# A nanobody against a Nitrospirota nucleotidyltransferase domain

A tryptophan marks this site on a nucleotidyltransferase domain-containing protein from Nitrospirota. It sits on a strand, with a helix and a loop completing the surface that the nanobody faces. Every structure and outcome here is a model's prediction of the interface, and none is an experimental measurement.

Target sequence: MKTASSPTYYLNYNEQKALGVIIRKVSSLYPMINKIILYGSKARGDFTEESDLDILFIADYPVARAEKFGIYDIIYEFQTEHDVVISAVFSTVSDFHEAVRPVLRQIHLEGLTLWSRE

Starting nanobody: EVQLQASGGGFVQPGGSLRLSCAASGAAFFLYSAGWFRQAPGKEREFVSAIDSGRGPTHYYADSVKGRFTISRDNSKNTVYLQMNSLRAEDTATYYCAWSLAGIEPDEVQYWGQGTQVTVSS

Folding the sequences together gives this model.
């Protein structure tokens, strides 16, 4: 019989592990990435077992296509390894601050900062 | 912006007690594992204790501190604590708090505190 309760209020073990590794690799390899934010049902607490991990990457400047593909490759590797589904979007610091899109406005309300440079 | 503030160090006689605190802000630290490492001059940083996230967290201790040190956390304050009892001269070190989503091995730590000195001397 398992003696410990589930360790995550919002994230299960696999999700925590995947996010931790992804954050470490992305932050190390992509210095333009300034902050990583969890949003959506996992941040609100109204998720199901089938809910995606919705992640916003905030960058100092627009992330070029090649750099996005590199980040997607990292995400793909660890979502497969840990049996999790991760949906990623990107924004600049200025676009996020100004909340220029509806999704960014929602993230201002519900987002949980997972990691920030410095 | 992420900030970590460790405190509670000082000078104490052998057999005494100290309580270290490390408050974290700027990220969702209630999702993180937290821990303490220590480093004496001329030595490598070594694991002391860790506590995972969640409502019934698992507590981990280095063999050298088991039974003497107790780790705890307060998620409402994003703070991890280390109660250090029955202190010995060999516990003298700079103590560093550590926070990580993945795990609390040194290469997995995402944020390190600045350190707080603990000196155990008669």
């Amino acid at each position: 019989m398992k003696t410990a309760s589930s360790p995550t209020y919002y994230l299960n073990y696999n999700e925590q592990k995947a996010l931790g590794v992804i954050i470490r690799k992305v932050s190390s390899l992509y210095p333009m990435i300034n902050k990583i934010i969890l949003y959506g049902s996992k941040a609100r607490g109204d998720f199901t077992e089938e809910s995606d991990l919705d992640i916003l990457f905030i960058a100092d400047y627009p992330v070029a296509r090649a750099e996005k593909f590199g980040i997607y490759d990292i995400i793909y590797e660890f979502q497969t390894e840990h049996d999790v589904v991760i949906s990623a979007v990107f924004s600049t610091v200025s676009d996020f601050h100004e909340a220029v899109r509806p999704v960014l406005r929602q993230i201002h309300l519900e987002g949980l900062t997972l990691w920030s440079r410095e | 912006e992420v900030q970590l503030q460790a405190s509670g160090g000082g000078f104490v006689q052998p057999g005494g007690s100290l309580r270290l605190s490390c408050a974290a802000s700027g990220a969702a630290f209630f999702l993180y594992s937290a821990g303490w490492f220590r480093q004496a001059p001329g030595k490598e940083r070594e694991f002391v204790s860790a506590i995972d996230s969640g409502r019934g967290p698992t507590h981990y201790y280095a063999d050298s501190v088991k039974g003497r040190f107790t780790i705890s956390r307060d998620n409402s304050k994003n703070t991890v604590y280390l109660q250090m009892n029955s202190l010995r001269a060999e516990d003298t070190a700079t103590y560093y708090c550590a926070w990580s989503l993945a795990g609390i091995e040194p290469d997995e730590v995402q944020y390190w505190g600045q350190g707080t000195q603990v000196t155990v001397s008669s």

Numbering runs sequentially along each chain, with no antibody scheme. Substitutions are always in the binder, and each trial is compared with the reference, the best design so far.

## Around the rim

Trial 1 makes G26→F and A28→G in CDR1. G26 grazes target T113, and A28 shares a backbone hydrogen bond with it. Predicted affinity decreases, and the model cannot place the binder with confidence. Added bulk or a looser backbone may disturb the strand pairing.

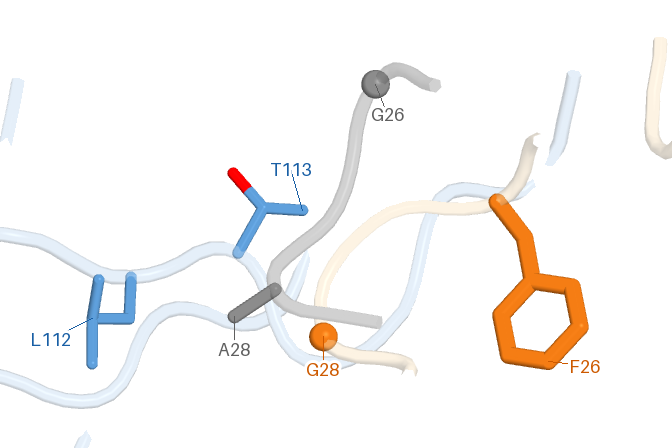
G26→F and A28→G near target L112 and T113, with old side chains gray, new ones orange and target residues blue. In every panel, a dashed line is a polar contact in that particular model; the discussion ignores those that don't recur across predictions.

Trial 2 pairs G54→I in CDR2 with Q110→K in CDR3. G54 brushes target T8, while Q110 lies lightly against target I23 and W115. The variant is a much poorer predicted binder, with an uncertain pose. Such faint original contacts do not explain the loss.

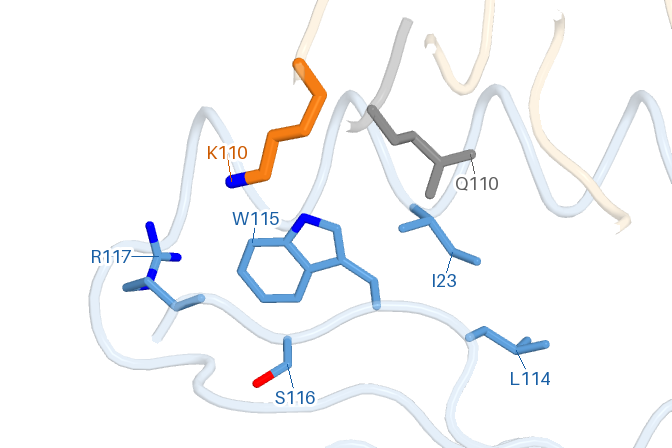
Q110→K near target I23 and W115.

Trial 3 tests L31→I and D107→N. L31 rests against target L11, and D107 just reaches target R24. Predicted affinity is essentially unchanged. I31 keeps the L11 contact, as suits a similar hydrophobic side chain, and N107 makes a backbone hydrogen bond to R24. Binder E1 no longer lies near the like-charged target E118. The reference stays.

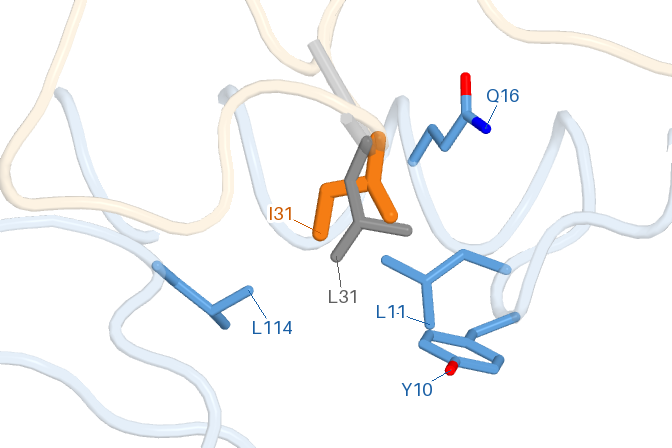
L31→I beside target L11, Q16 and L114.

Trial 4 makes A102→F, where the CDR3 alanine sits against G20 of the target helix. The variant is predicted to bind more weakly and has no reliable placement. Glycine lets a partner come very close to a helix, so a ring may not fit here.

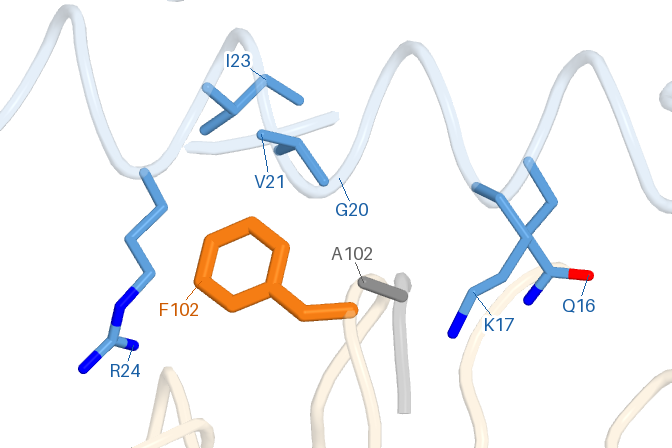
A102→F facing target G20, I23 and R24.

## CDR1 and CDR2 along the target's loop and strand

Trial 5 makes L31→T, changing the leucine that meets target L11. The result is a predicted loss, with the pose unresolved. Since isoleucine is tolerated, threonine's smaller size and polar hydroxyl are likelier causes than its branching.

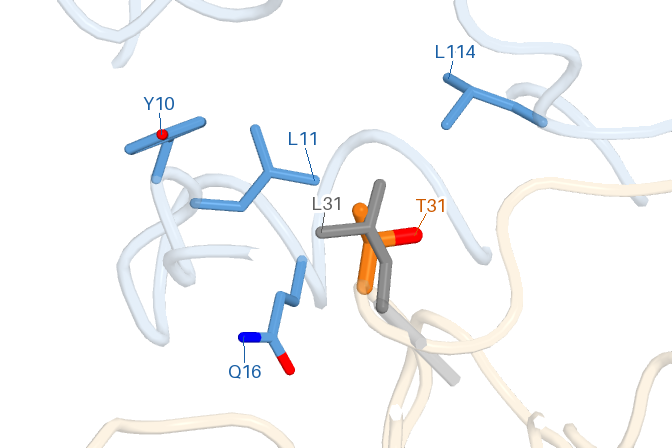
L31→T near target L11 and L114.

Trial 6 combines L31→K, at the same L11 contact, with G54→S, at the edge of target T8. By the model, this design is far less likely to bind, and its position is uncertain. A charge would be costly on a hydrophobic patch, though the serine may contribute.

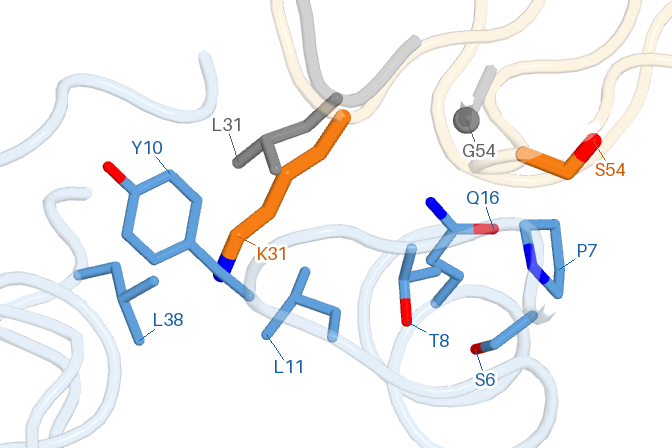
L31→K and G54→S near target T8 and L11, overlaid on the reference pose.

Trial 7 takes G26→F alone, replacing the glycine that skims target T113. Predicted affinity falls, and no dependable pose emerges. This substitution could therefore account for trial 1. The loop may need glycine's small size or backbone freedom.

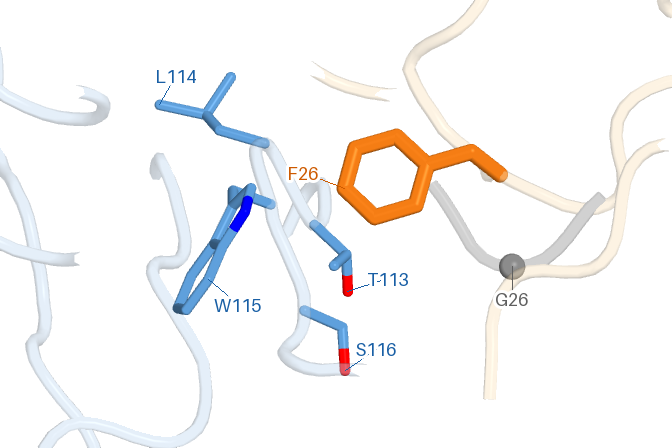
G26→F near target T113 and W115, overlaid on the reference pose.

Trial 8 makes G54→Y, where the glycine scarcely reaches target T8. The variant is a better predicted binder and becomes the reference. Y54 lies against target N12 and Y13, probably covering surface that glycine leaves bare. Binder E1 again loses its proximity to target E118, but that brings no gain in trial 3.

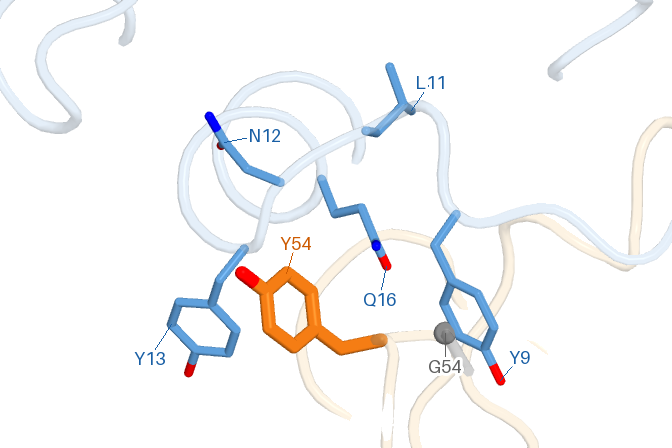
G54→Y beside target N12 and Y13, with the old binder overlaid on the new pose.

Trial 9 makes F30→W and Y32→N. F30 contacts target T8 and L112, and Y32 hydrogen-bonds to the backbone of target L114. A large predicted loss follows, with no trustworthy pose. Tryptophan may crowd its space, or asparagine may be too short to keep the bond.

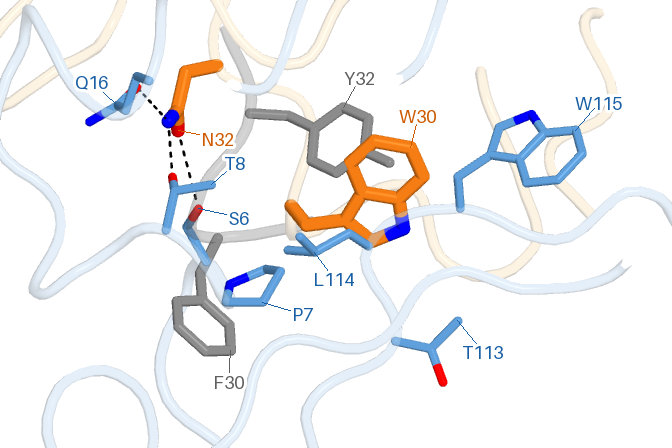
F30→W and Y32→N near target T8 and L114.

## Between helix and strand

Trial 10 makes L101→Y and G103→P in CDR3. L101 leans on target L114, and G103 grazes target K17. Predicted affinity drops sharply, and the model settles on no clear arrangement. Proline could distort the loop, or tyrosine could bury its hydroxyl without a partner.

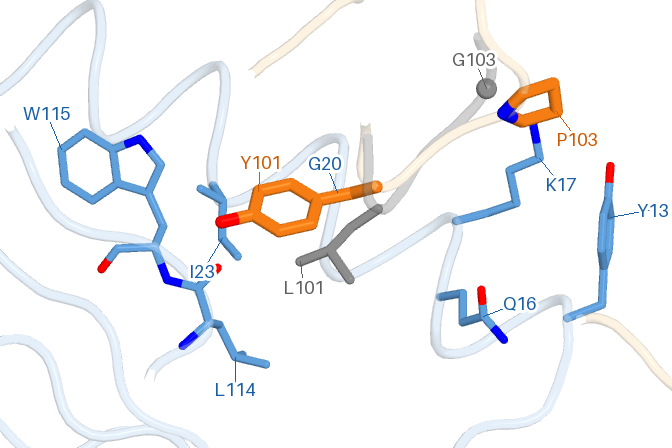
L101→Y and G103→P near target K17 and L114, overlaid on the reference pose.

Trial 11 makes L31→F and L101→F, replacing leucines that touch target L11 and L114, respectively. The design is predicted to bind much more tightly and is the new reference. F31 keeps L11 and adds target L38, L112 and L114. F101 keeps L114 and reaches Q16, L19, G20 and I23 on the target helix, while binder Y54 loses target N12. The rings appear to fill a largely hydrophobic groove between helix and strand, though neither can be credited alone.

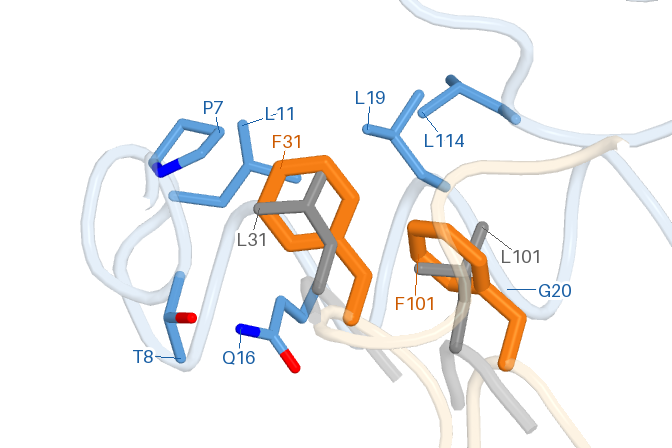
L31→F and L101→F among target L11, L19, G20 and L114.

## The strand edge

Trial 12 tests Y32→M and D107→Y. Y32 supplies the hydrogen bond to target L114's backbone, and D107 has only a glancing contact with target R24. This is a far poorer predicted binder. It adopts a different pose, in which neither new residue holds a steady contact. Methionine cannot replace the tyrosine hydroxyl, which may matter, although Y107 could also be responsible.

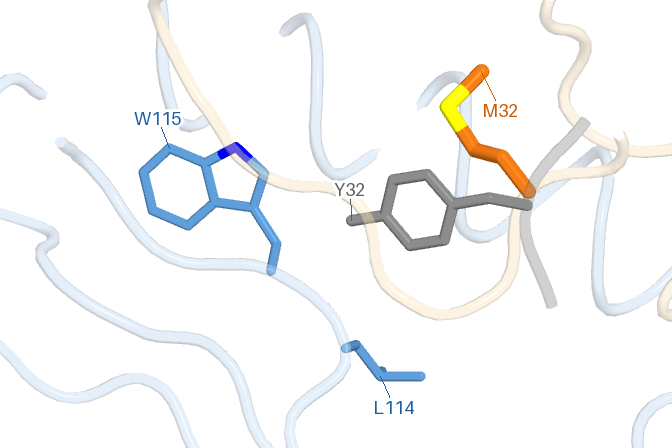
Y32→M near target L114 and W115.

Trial 13 makes A27→N and A28→Y. A27 sits against target T113, and A28 pairs with its backbone. Predicted affinity decreases greatly, and the placement is unreliable. Backbone pairing needs a close approach, which larger side chains may obstruct.

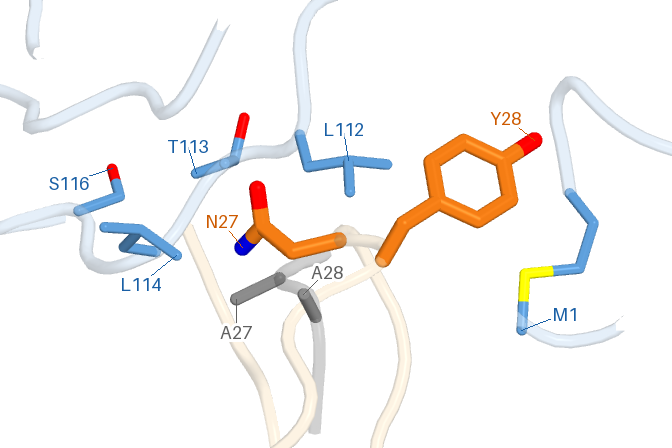
A27→N and A28→Y near target L112 and T113, overlaid on the reference pose.

Trial 14 makes A27→H alone, at the same T113 contact. The variant is much less likely to bind, by the model, and its pose is in doubt. Together with trial 13, this suggests little room for a larger, polar residue at 27.

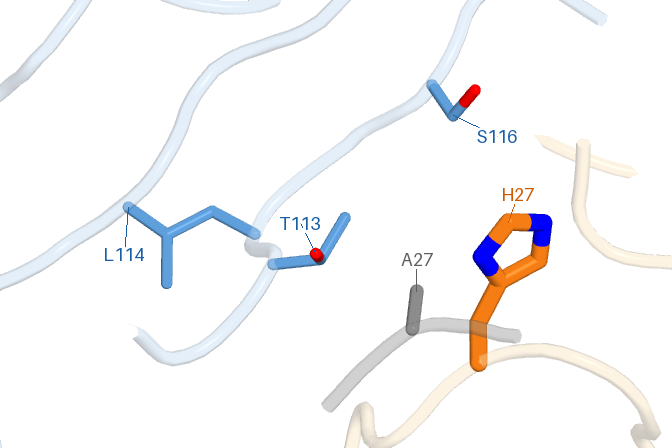
A27→H near target T113 and S116, overlaid on the reference pose.

## CDR2 and the start of the helix

Trial 15 makes R55→E, reversing the charge of a residue that lies against target Y9. The predicted loss is large. E55 still touches Y9, so the contacts do not explain it. Arginine's positive charge or longer reach may suit the aromatic ring better.

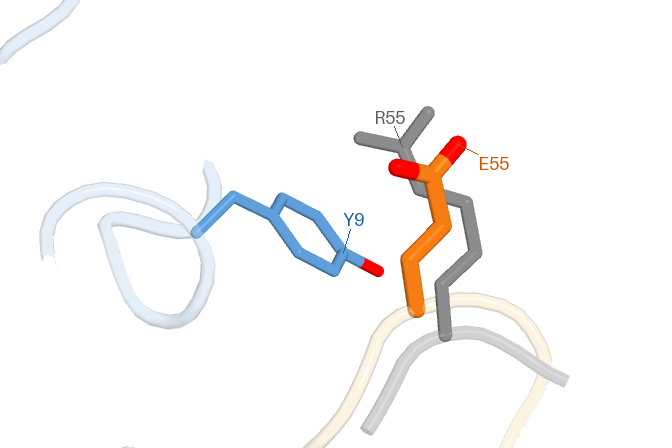
R55→E beside target Y9.

Trial 16 combines Y54→L with Q110→N. Y54 now contacts target Y13 and Q16, and Q110 rests on target W115. Predicted affinity increases, and both substitutions enter the reference. L54 keeps Y13 and Q16 and adds target K17, while N110 stays on W115. Binder F31 and F101 gain backbone hydrogen bonds to Q16, binder S53 loses its bond to Q16, and binder R55 moves from Y9 to Y13. The binder may sit more snugly on the helix, but either substitution could be the cause.

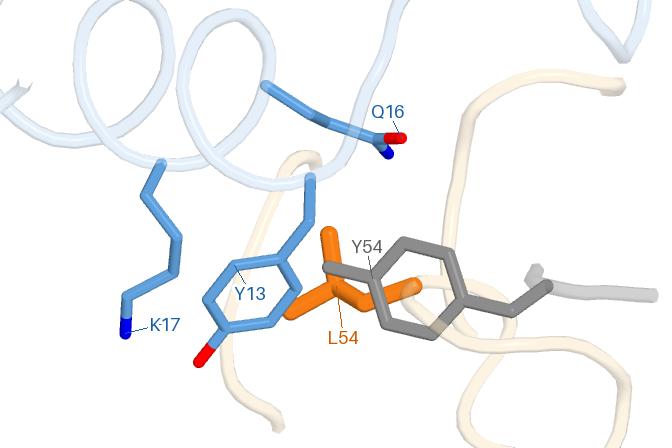
Y54→L against target Y13, Q16 and K17.

## The groove and its borders

Trial 17 makes A102→Q and Y111→N. A102 lightly meets target Q16, G20 and R24. Y111 lies against target W115 and E118 and hydrogen-bonds to the backbone of target S116. The variant is predicted to bind far more weakly, with no settled pose. Asparagine gives up the aromatic surface, and glutamine may crowd the helix.

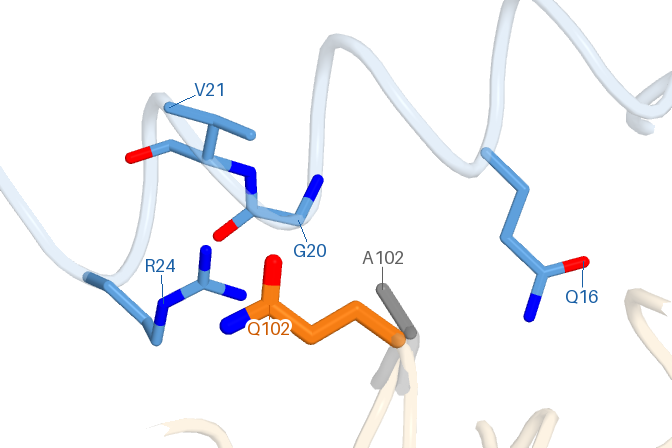
A102→Q near target Q16, G20 and R24, overlaid on the reference pose.

Trial 18 makes F31→V and A102→Y. F31 contacts target L11, L112 and L114 and has a backbone hydrogen bond to Q16, while A102 skims the helix. Predicted affinity falls steeply, leaving the pose uncertain. Valine probably underfills the groove, and tyrosine may repeat the crowding suspected in trial 4.

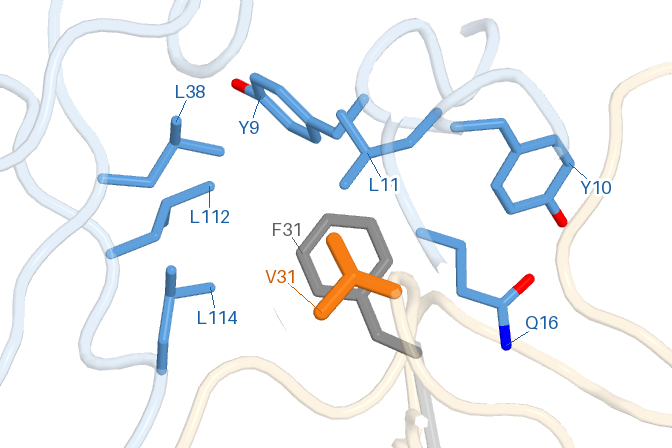
F31→V among target L11, L38, L112 and L114.

Trial 19 makes F31→L and Y32→N, changing the ring in the groove and its neighbor that bonds to target L114. The outcome is a large predicted loss, without a convincing pose. Leucine is workable in earlier references, and every variant lacking Y32 fares much worse. That points toward position 32, though it is never changed alone.

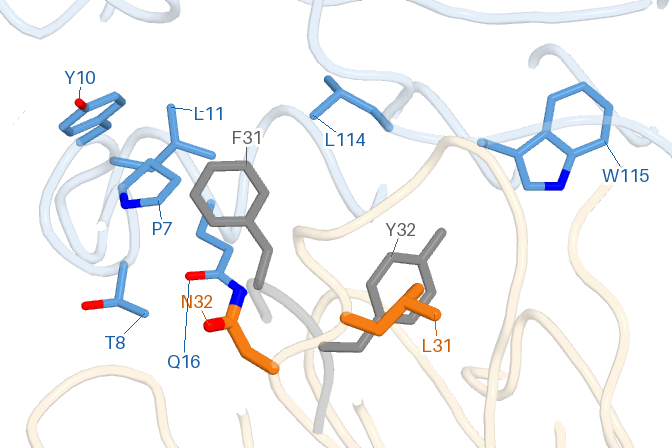
F31→L and Y32→N near target L11 and L114, overlaid on the reference pose.

## What the target wants

The best design comes from trial 16 and carries L31→F, G54→L, L101→F and Q110→N. It is a far better predicted binder than the start, with a confidently modelled interface.

Final nanobody: EVQLQASGGGFVQPGGSLRLSCAASGAAFFFYSAGWFRQAPGKEREFVSAIDSLRGPTHYYADSVKGRFTISRDNSKNTVYLQMNSLRAEDTATYYCAWSFAGIEPDEVNYWGQGTQVTVSS

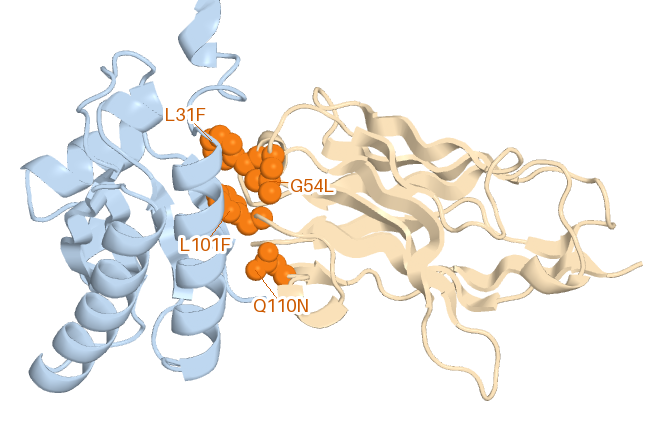
The final complex, with the target pale blue, the binder pale orange and side chains that differ from the start as orange spheres.

The predictions favor phenylalanines at binder positions 31 and 101, together covering target L11, L19, I23, L112 and L114. They also favor leucine or tyrosine at 54, against target Y13, although isoleucine there belongs to a losing pair.

Along the target strand, the preferred designs keep small A27 and A28 at T113, F30 against L112, and Y32 and Y111 bonded to the backbones of L114 and S116. Binder Y111 and N110 cover target W115. Support for F30, Y32 and Y111 rests on contacts and paired substitutions.

The predictions argue against bulk at binder positions 26, 27 and 102, a small polar residue at 31, and glutamate in place of R55. Added size appears to help where it fills the groove or reaches bare surface, and to hurt where the backbones already lie close.